Q: What surface of the target does the binder cover?

A: The binder, a nanobody, covers a patch of beta strands and adjoining loops on a carboxypeptidase regulatory-like domain-containing protein from an Acidobacteriota bacterium. All structures and changes in binding here are predictions, not measurements.

Q: These are the starting sequences, numbered sequentially rather than by an antibody scheme.

Target: MWNRRRLLACLLLGSSSLWAKKKKKKAAKDENLGLLTGTVFQSSGFSLPGAKVTATAEDDPKVKFETISDGRGEFSFRAPAGAEPGSARRYKVRAEAKGFQPGEKSADVYLAQRTNMNLLLSPEKAQ

Binder: QVQLVESGGGLVQAGGSLRLSCGASGTTSSIYEMGWYRQASGKQRELVASIFLRDRIDYADSVKGRFTISRDNAKNTVYLQMNSLKPEDTAVYYCKADSNIGGRGYDYWGQGTQVTVSS

This is the structural model for those sequences.
Amino acid sequence: MWNRRRLLACLLLGSSSLWAKKKKKKAAKDENLGLLTGTVFQSSGFSLPGAKVTATAEDDPKVKFETISDGRGEFSFRAPAGAEPGSARRYKVRAEAKGFQPGEKSADVYLAQRTNMNLLLSPEKAQ
Amino acid sequence: QVQLVESGGGLVQAGGSLRLSCGASGTTSSIYEMGWYRQASGKQRELVASIFLRDRIDYADSVKGRFTISRDNAKNTVYLQMNSLKPEDTAVYYCKADSNIGGRGYDYWGQGTQVTVSS
Repeated sequence: MWNRRRLLACLLLGSSSLWAKKKKKKAAKDENLGLLTGTVFQSSGFSLPGAKVTATAEDDPKVKFETISDGRGEFSFRAPAGAEPGSARRYKVRAEAKGFQPGEKSADVYLAQRTNMNLLLSPEKAQ
Repeated sequence: QVQLVESGGGLVQAGGSLRLSCGASGTTSSIYEMGWYRQASGKQRELVASIFLRDRIDYADSVKGRFTISRDNAKNTVYLQMNSLKPEDTAVYYCKADSNIGGRGYDYWGQGTQVTVSS
């Protein structure tokens, strides 16, 4: 009793070559990633958990990532780096939290390298 | 409008010491973080040491126990004491200042100072 899986496997011998090319292309694209990490702080010096952190590539606003700062105020993104070794891709990193003015800062992401940054948020003034 | 002036680089034998200085001028009251980065030939720029909000210090693992960052708050000057220098510490060392004005962060970089450690 043969099932369709074994017949598809035989037909996939040619497709396995095409599939391997697609995996290689994906692996090459994924290898163009850098790590963008940091901590959101209040101006008092305490970390700020629960802040919405957005990283947007300055050269393409469609390249955008979002996360929430953790219990230590920390955030991280795996983000596309510069296309060439030693080149950077520049991101605008913005943090927002209830009760705080938004903070933003640019960061450069390099291939297979960790870029660390701190974002400083000040409380909103009552008025 | 922050300007950074670095000094103290040079040639030193392995096991030796150097002290780097970086003075900040301009709108220095907005600076919340200062530090040192380095770039070896053919490599990417990396953090060496930083001081955040006067007392939060971070070091690269490769320099812990050998390098000490310090700051003279009255002069807006940051120092890097580099002890037990190794050939792999050879790089251009850059001072960096991060400022915040109205919630917007700005980076300022010095021109760099060469540190060369011979074996």

The starting binder is the current lead. Its CDR2 residue Arg56 rests on target Phe41 and hydrogen-bonds to the backbone of target Gly45. What does the mutation R56W do to binding?

A: Binding is predicted to fall, and no reliable pose emerges. Tryptophan could suit an aromatic neighbour, and the contacts don't explain why it fails in this background.

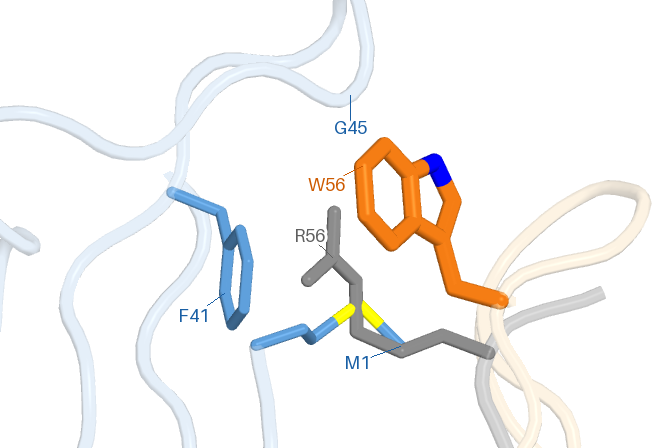
R56W near target Phe41 and Gly45, with the old side chain gray, the new one orange and target residues blue. Each close-up shows one of several predicted models, with close polar atoms joined by dashes; the discussion ignores those that don't recur across predictions.

Q: In CDR1, Tyr32 hydrogen-bonds to target Lys105 and lies against Leu120, while Glu33 hydrogen-bonds to target Asn118. Should I expect Y32M with E33D to boost binding?

A: No, expect little change, so the lead stays. Met32 contacts target Asn118 and Leu120, and Asp33 keeps the hydrogen bond. Binder Arg56 gains a salt bridge to target Glu74, and binder Asn100 settles against Leu120, perhaps offsetting the lost tyrosine bond.

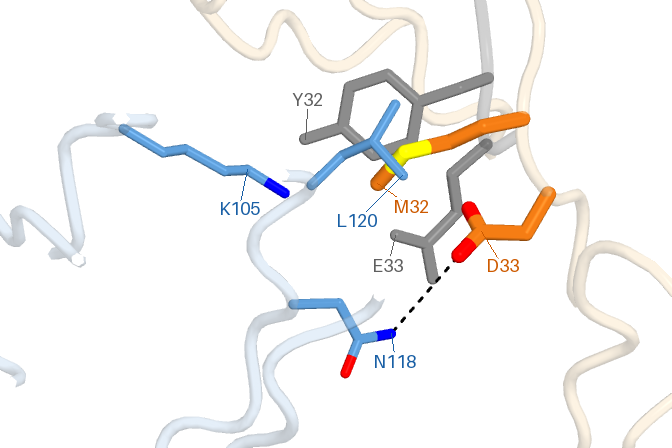
Y32M and E33D with target Lys105, Asn118 and Leu120.

Q: Asp98 in CDR3 lies against target Lys105 and forms a salt bridge with it. Is D98N predicted to improve on the current lead?

A: No, it is a large step backward, with no dependable pose. Asparagine keeps the size but drops the charge, possibly leaving a polar group poorly satisfied between target Lys105 and nearby binder Lys96.

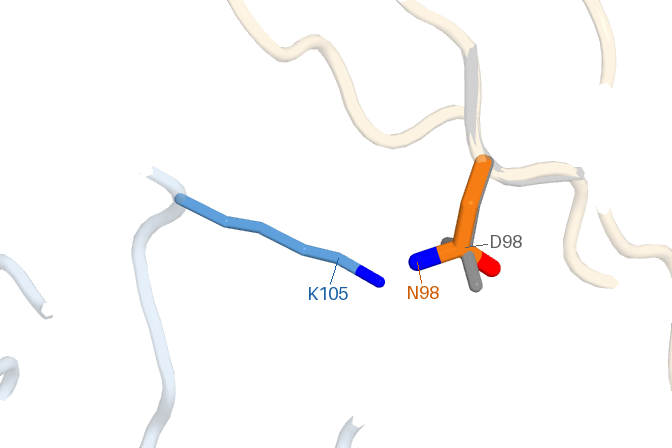
D98N beside target Lys105, overlaid on the lead's pose.

Q: Phe52 in CDR2 sits against target Phe41 and Asn118, and Asp107 in CDR3 grazes target Lys105. How does F52S with D107S fare?

A: It fares far worse in the prediction, and its placement is uncertain. Removing an aromatic contact or a negative charge near the lysine could each be costly.

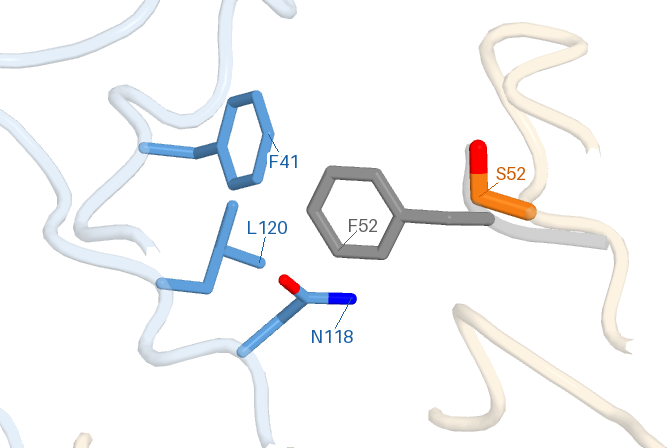
F52S with target Phe41, Asn118 and Leu120, overlaid on the lead's pose.

Q: In CDR3, Asn100 brushes target Leu120, and Gly105 pairs backbone to backbone with target Glu104. Would N100D with G105L hurt the binder's grip?

A: Yes, it is expected to weaken, with no settled pose. A charge beside leucine may be unwelcome, or replacing glycine may disturb the backbone pairing.

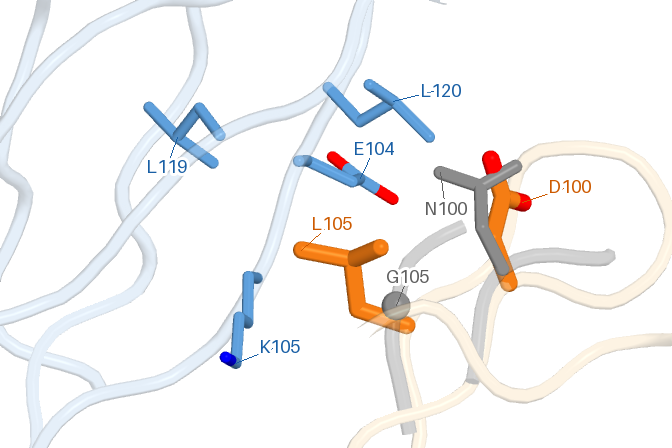
N100D and G105L with target Glu104, Lys105, Leu119 and Leu120, overlaid on the lead's pose.

Q: Binder Phe52 contacts target Phe41 and Asn118, and CDR3 Gly103 also shares a backbone hydrogen bond with target Glu104. What follows from F52W with G103P?

A: Predicted binding drops sharply, leaving no trustworthy pose. Proline restricts the backbone and lacks an amide hydrogen, while tryptophan may crowd its site. Either could be responsible.

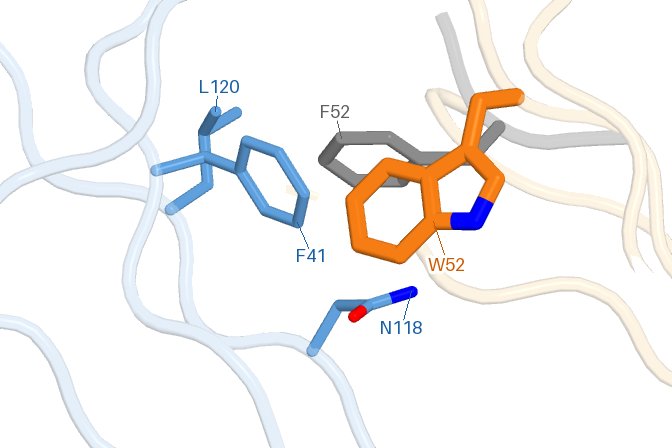
F52W with target Phe41, Asn118 and Leu120, overlaid on the lead's pose.

Q: Binder Asp98 bridges to target Lys105, and binder Asn100 just reaches target Leu120. Should I expect a boost from D98E with N100L?

A: No, expect a decline, with the pose in doubt. Glutamate keeps the charge but may be too long here, though leucine could also be at fault.

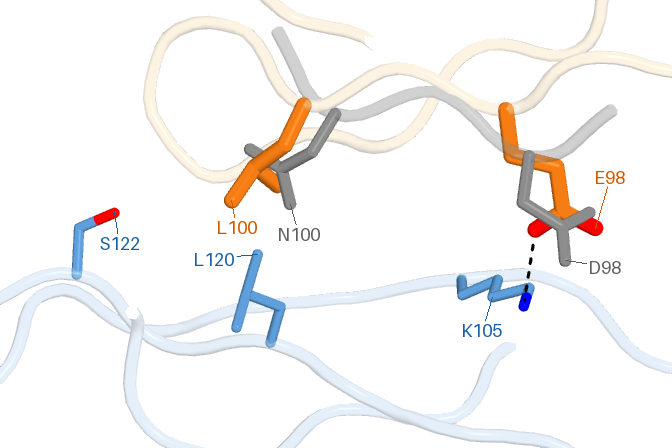
D98E and N100L with target Lys105, Leu120 and Ser122.

Q: Alongside Asn100's light contact with target Leu120, CDR3 Arg104 forms a salt bridge with target Glu104. Is N100F with R104K predicted to be an improvement?

A: Yes, and this variant becomes the current lead. Phe100 packs against target Leu120, while binder Lys104 only skims the glutamate. Binder Tyr32 moves its hydrogen bond from target Lys105 to the Asn118 backbone. Burying the leucine plausibly outweighs an exposed salt bridge, although neither mutation is isolated.

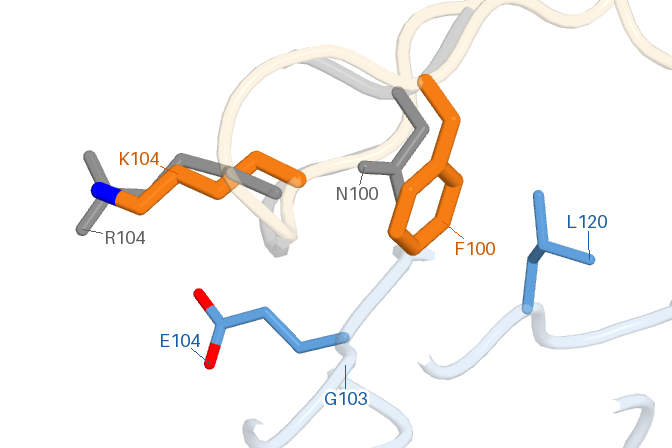
N100F and R104K with target Gly103, Glu104 and Leu120.

Q: Binder Gly105 pairs with the backbone of target Glu104, and CDR3 Tyr106 lightly touches target Lys105. How does G105K with Y106D compare?

A: It is predicted to be much worse and finds no convincing pose. Both variants replacing this glycine lose ground, suggesting a backbone requirement, but each carries a second mutation.

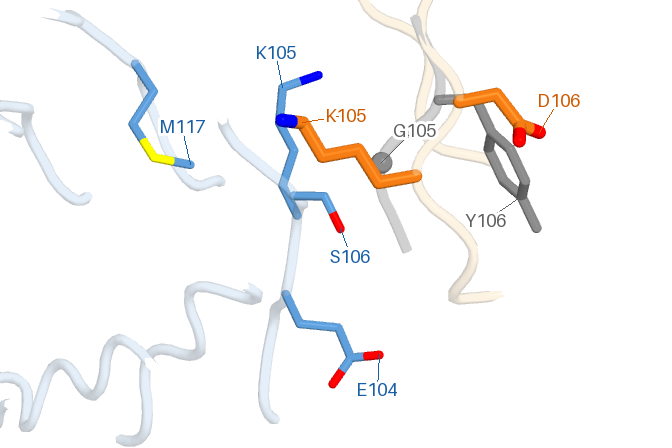
G105K and Y106D with target Glu104, Lys105, Ser106 and Met117, overlaid on the lead's pose.

Q: Binder Tyr32 and Phe100 both lie against target Leu120, and Tyr32 bonds to the target's Asn118 backbone. Would Y32N with F100I loosen the grip?

A: Yes, a large loss is predicted, without a reliable pose. Shrinking both side chains probably strips nonpolar cover from Leu120.

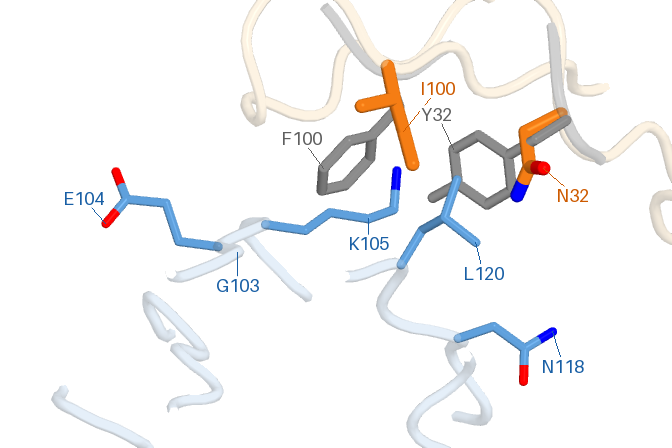
Y32N and F100I with target Gly103, Glu104, Lys105, Asn118 and Leu120, overlaid on the lead's pose.

Q: Asp58 in CDR2 hydrogen-bonds to target Asn116, and binder Tyr106 grazes target Lys105. What is the consequence of D58V with Y106Q?

A: Predicted binding is about unaltered, so the lead stays. Neither new residue holds a steady contact, and the pose shifts. Binder Leu53 gains target Gly45, and Phe100 gains target Lys105 and Leu119. Tyr32 loses its backbone bond, and framework Gln44 leaves target Gly86 and Tyr110. The changes seem to cancel.

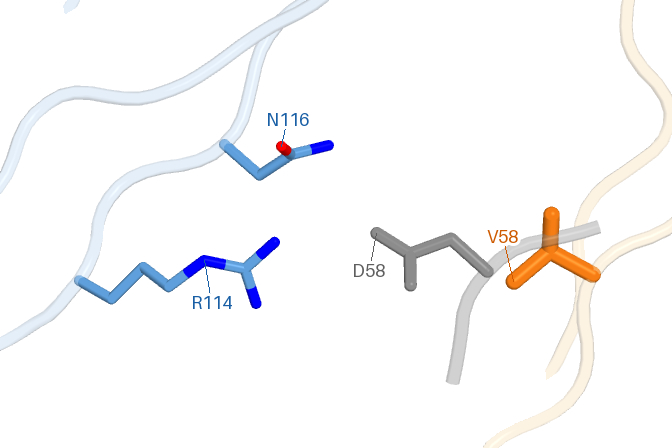
D58V with target Arg114 and Asn116.

Q: Leu53 in CDR2 skims target Gly45, and binder Gly103 bonds to the target's Glu104 backbone. Should L53T with G103F boost binding?

A: No, expect a steep decline and no dependable pose. A bulky ring may obstruct the close backbone approach, though threonine may contribute too.

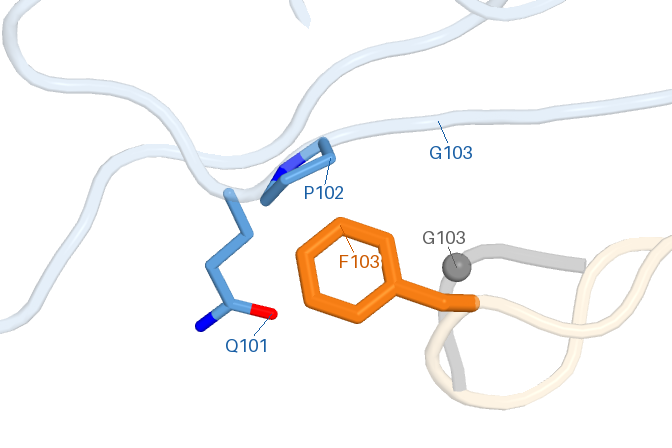
G103F with target Gln101, Pro102 and Gly103, overlaid on the lead's pose.

Q: In the current lead, Tyr32 contacts target Leu120 and the Asn118 backbone, and Arg56 rests on target Phe41. Is Y32M with R56W predicted to improve on it?

A: Yes, and both mutations carry forward. Met32 keeps the Leu120 contact. Trp56 lies against target Phe41 and Ser47 and hydrogen-bonds to the Gly45 backbone. Binder Leu53 now packs against target Phe41 and Gly45, and Phe100 against target Lys105. R56W alone hurt the starting binder, so any benefit from this nonpolar cluster seems to depend on Met32 or the earlier CDR3 mutations.

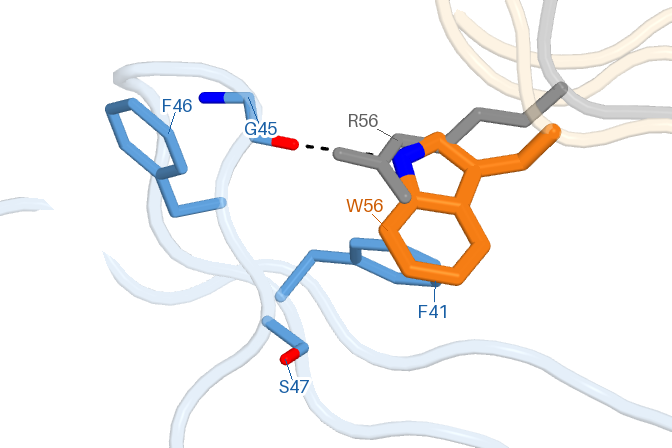
R56W with target Phe41, Gly45, Phe46 and Ser47.

Q: Binder Gly103 makes its backbone hydrogen bond with target Glu104. How does G103A fare?

A: Far worse in the prediction, with no credible pose. One added methyl is enough, suggesting that this position needs glycine's small size or backbone freedom. That also fits the proline and phenylalanine variants.

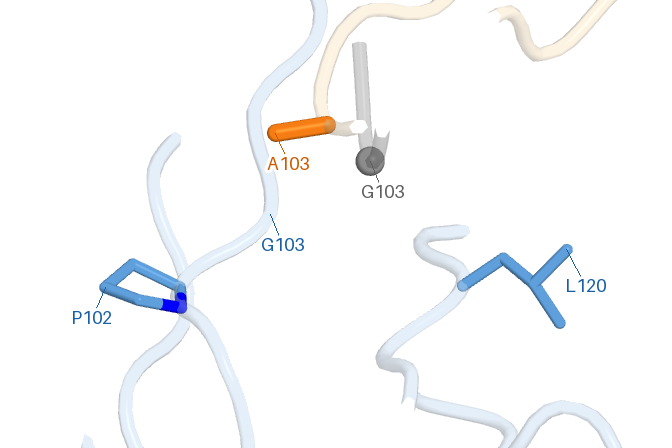
G103A with target Pro102, Gly103 and Leu120.

Q: Binder Asp98 still lies against target Lys105 in a salt bridge. Would D98G hurt the grip?

A: No, it is predicted to improve it, and this variant takes the lead. Gly98 makes no steady contact, but binder Glu33 now forms a salt bridge with target Lys105. Removing the side chain may give Glu33 access, which asparagine or glutamate would not, though those were tried in the starting background.

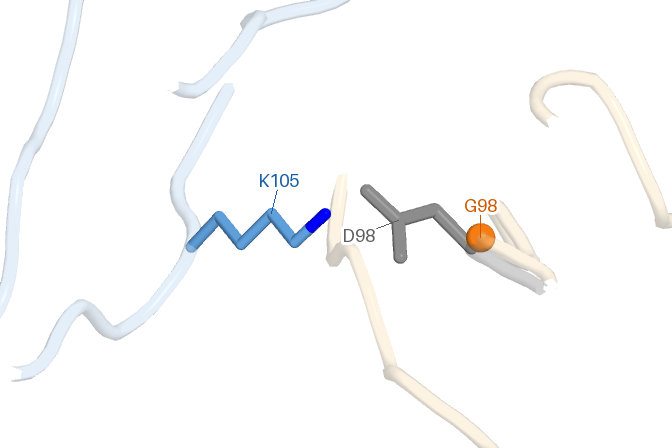
D98G beside target Lys105.

Q: Which design is best overall?

A: This one, carrying Y32M, R56W, D98G, N100F and R104K. It is predicted to bind far better than the start, with moderate confidence in its interface.

Final binder: QVQLVESGGGLVQAGGSLRLSCGASGTTSSIMEMGWYRQASGKQRELVASIFLRDWIDYADSVKGRFTISRDNAKNTVYLQMNSLKPEDTAVYYCKAGSFIGGKGYDYWGQGTQVTVSS

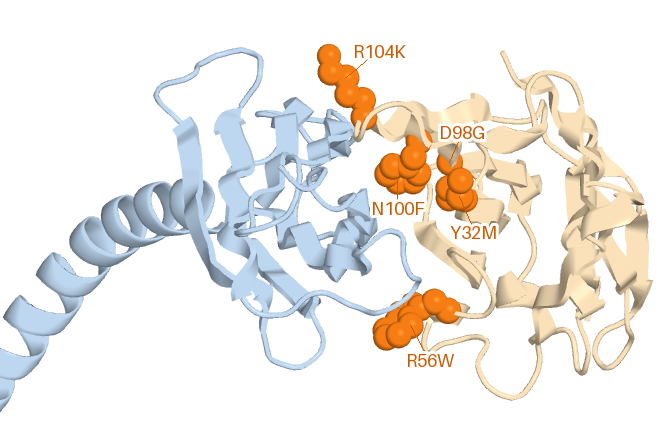
The final complex, with the target pale blue, the binder pale orange and side chains that differ from the start as orange spheres.

Q: What does this target want from a binder?

A: The predictions favor nonpolar cover at two spots. Target Phe41 takes binder Phe52, Leu53 and, in the right background, Trp56. Target Leu119 and Leu120 take Phe100, with Leu53 also reaching Leu120. At binder position 32, methionine or tyrosine is accommodated.

They favor glycine at binder positions 103 and 105, pairing with the backbone of target Glu104, with firmer evidence for 103. Target Lys105 suits nearby acids, supplied by binder Glu33 and Asp107 once position 98 is glycine. The binder's Arg104 salt bridge and Asp58 hydrogen bond appear dispensable.

They disfavor any side chain tried at binder position 103 and asparagine at 98. With less certainty, since the mutations come in pairs, they also disfavor replacing Phe52 or Gly105 and shrinking the cover over target Leu120.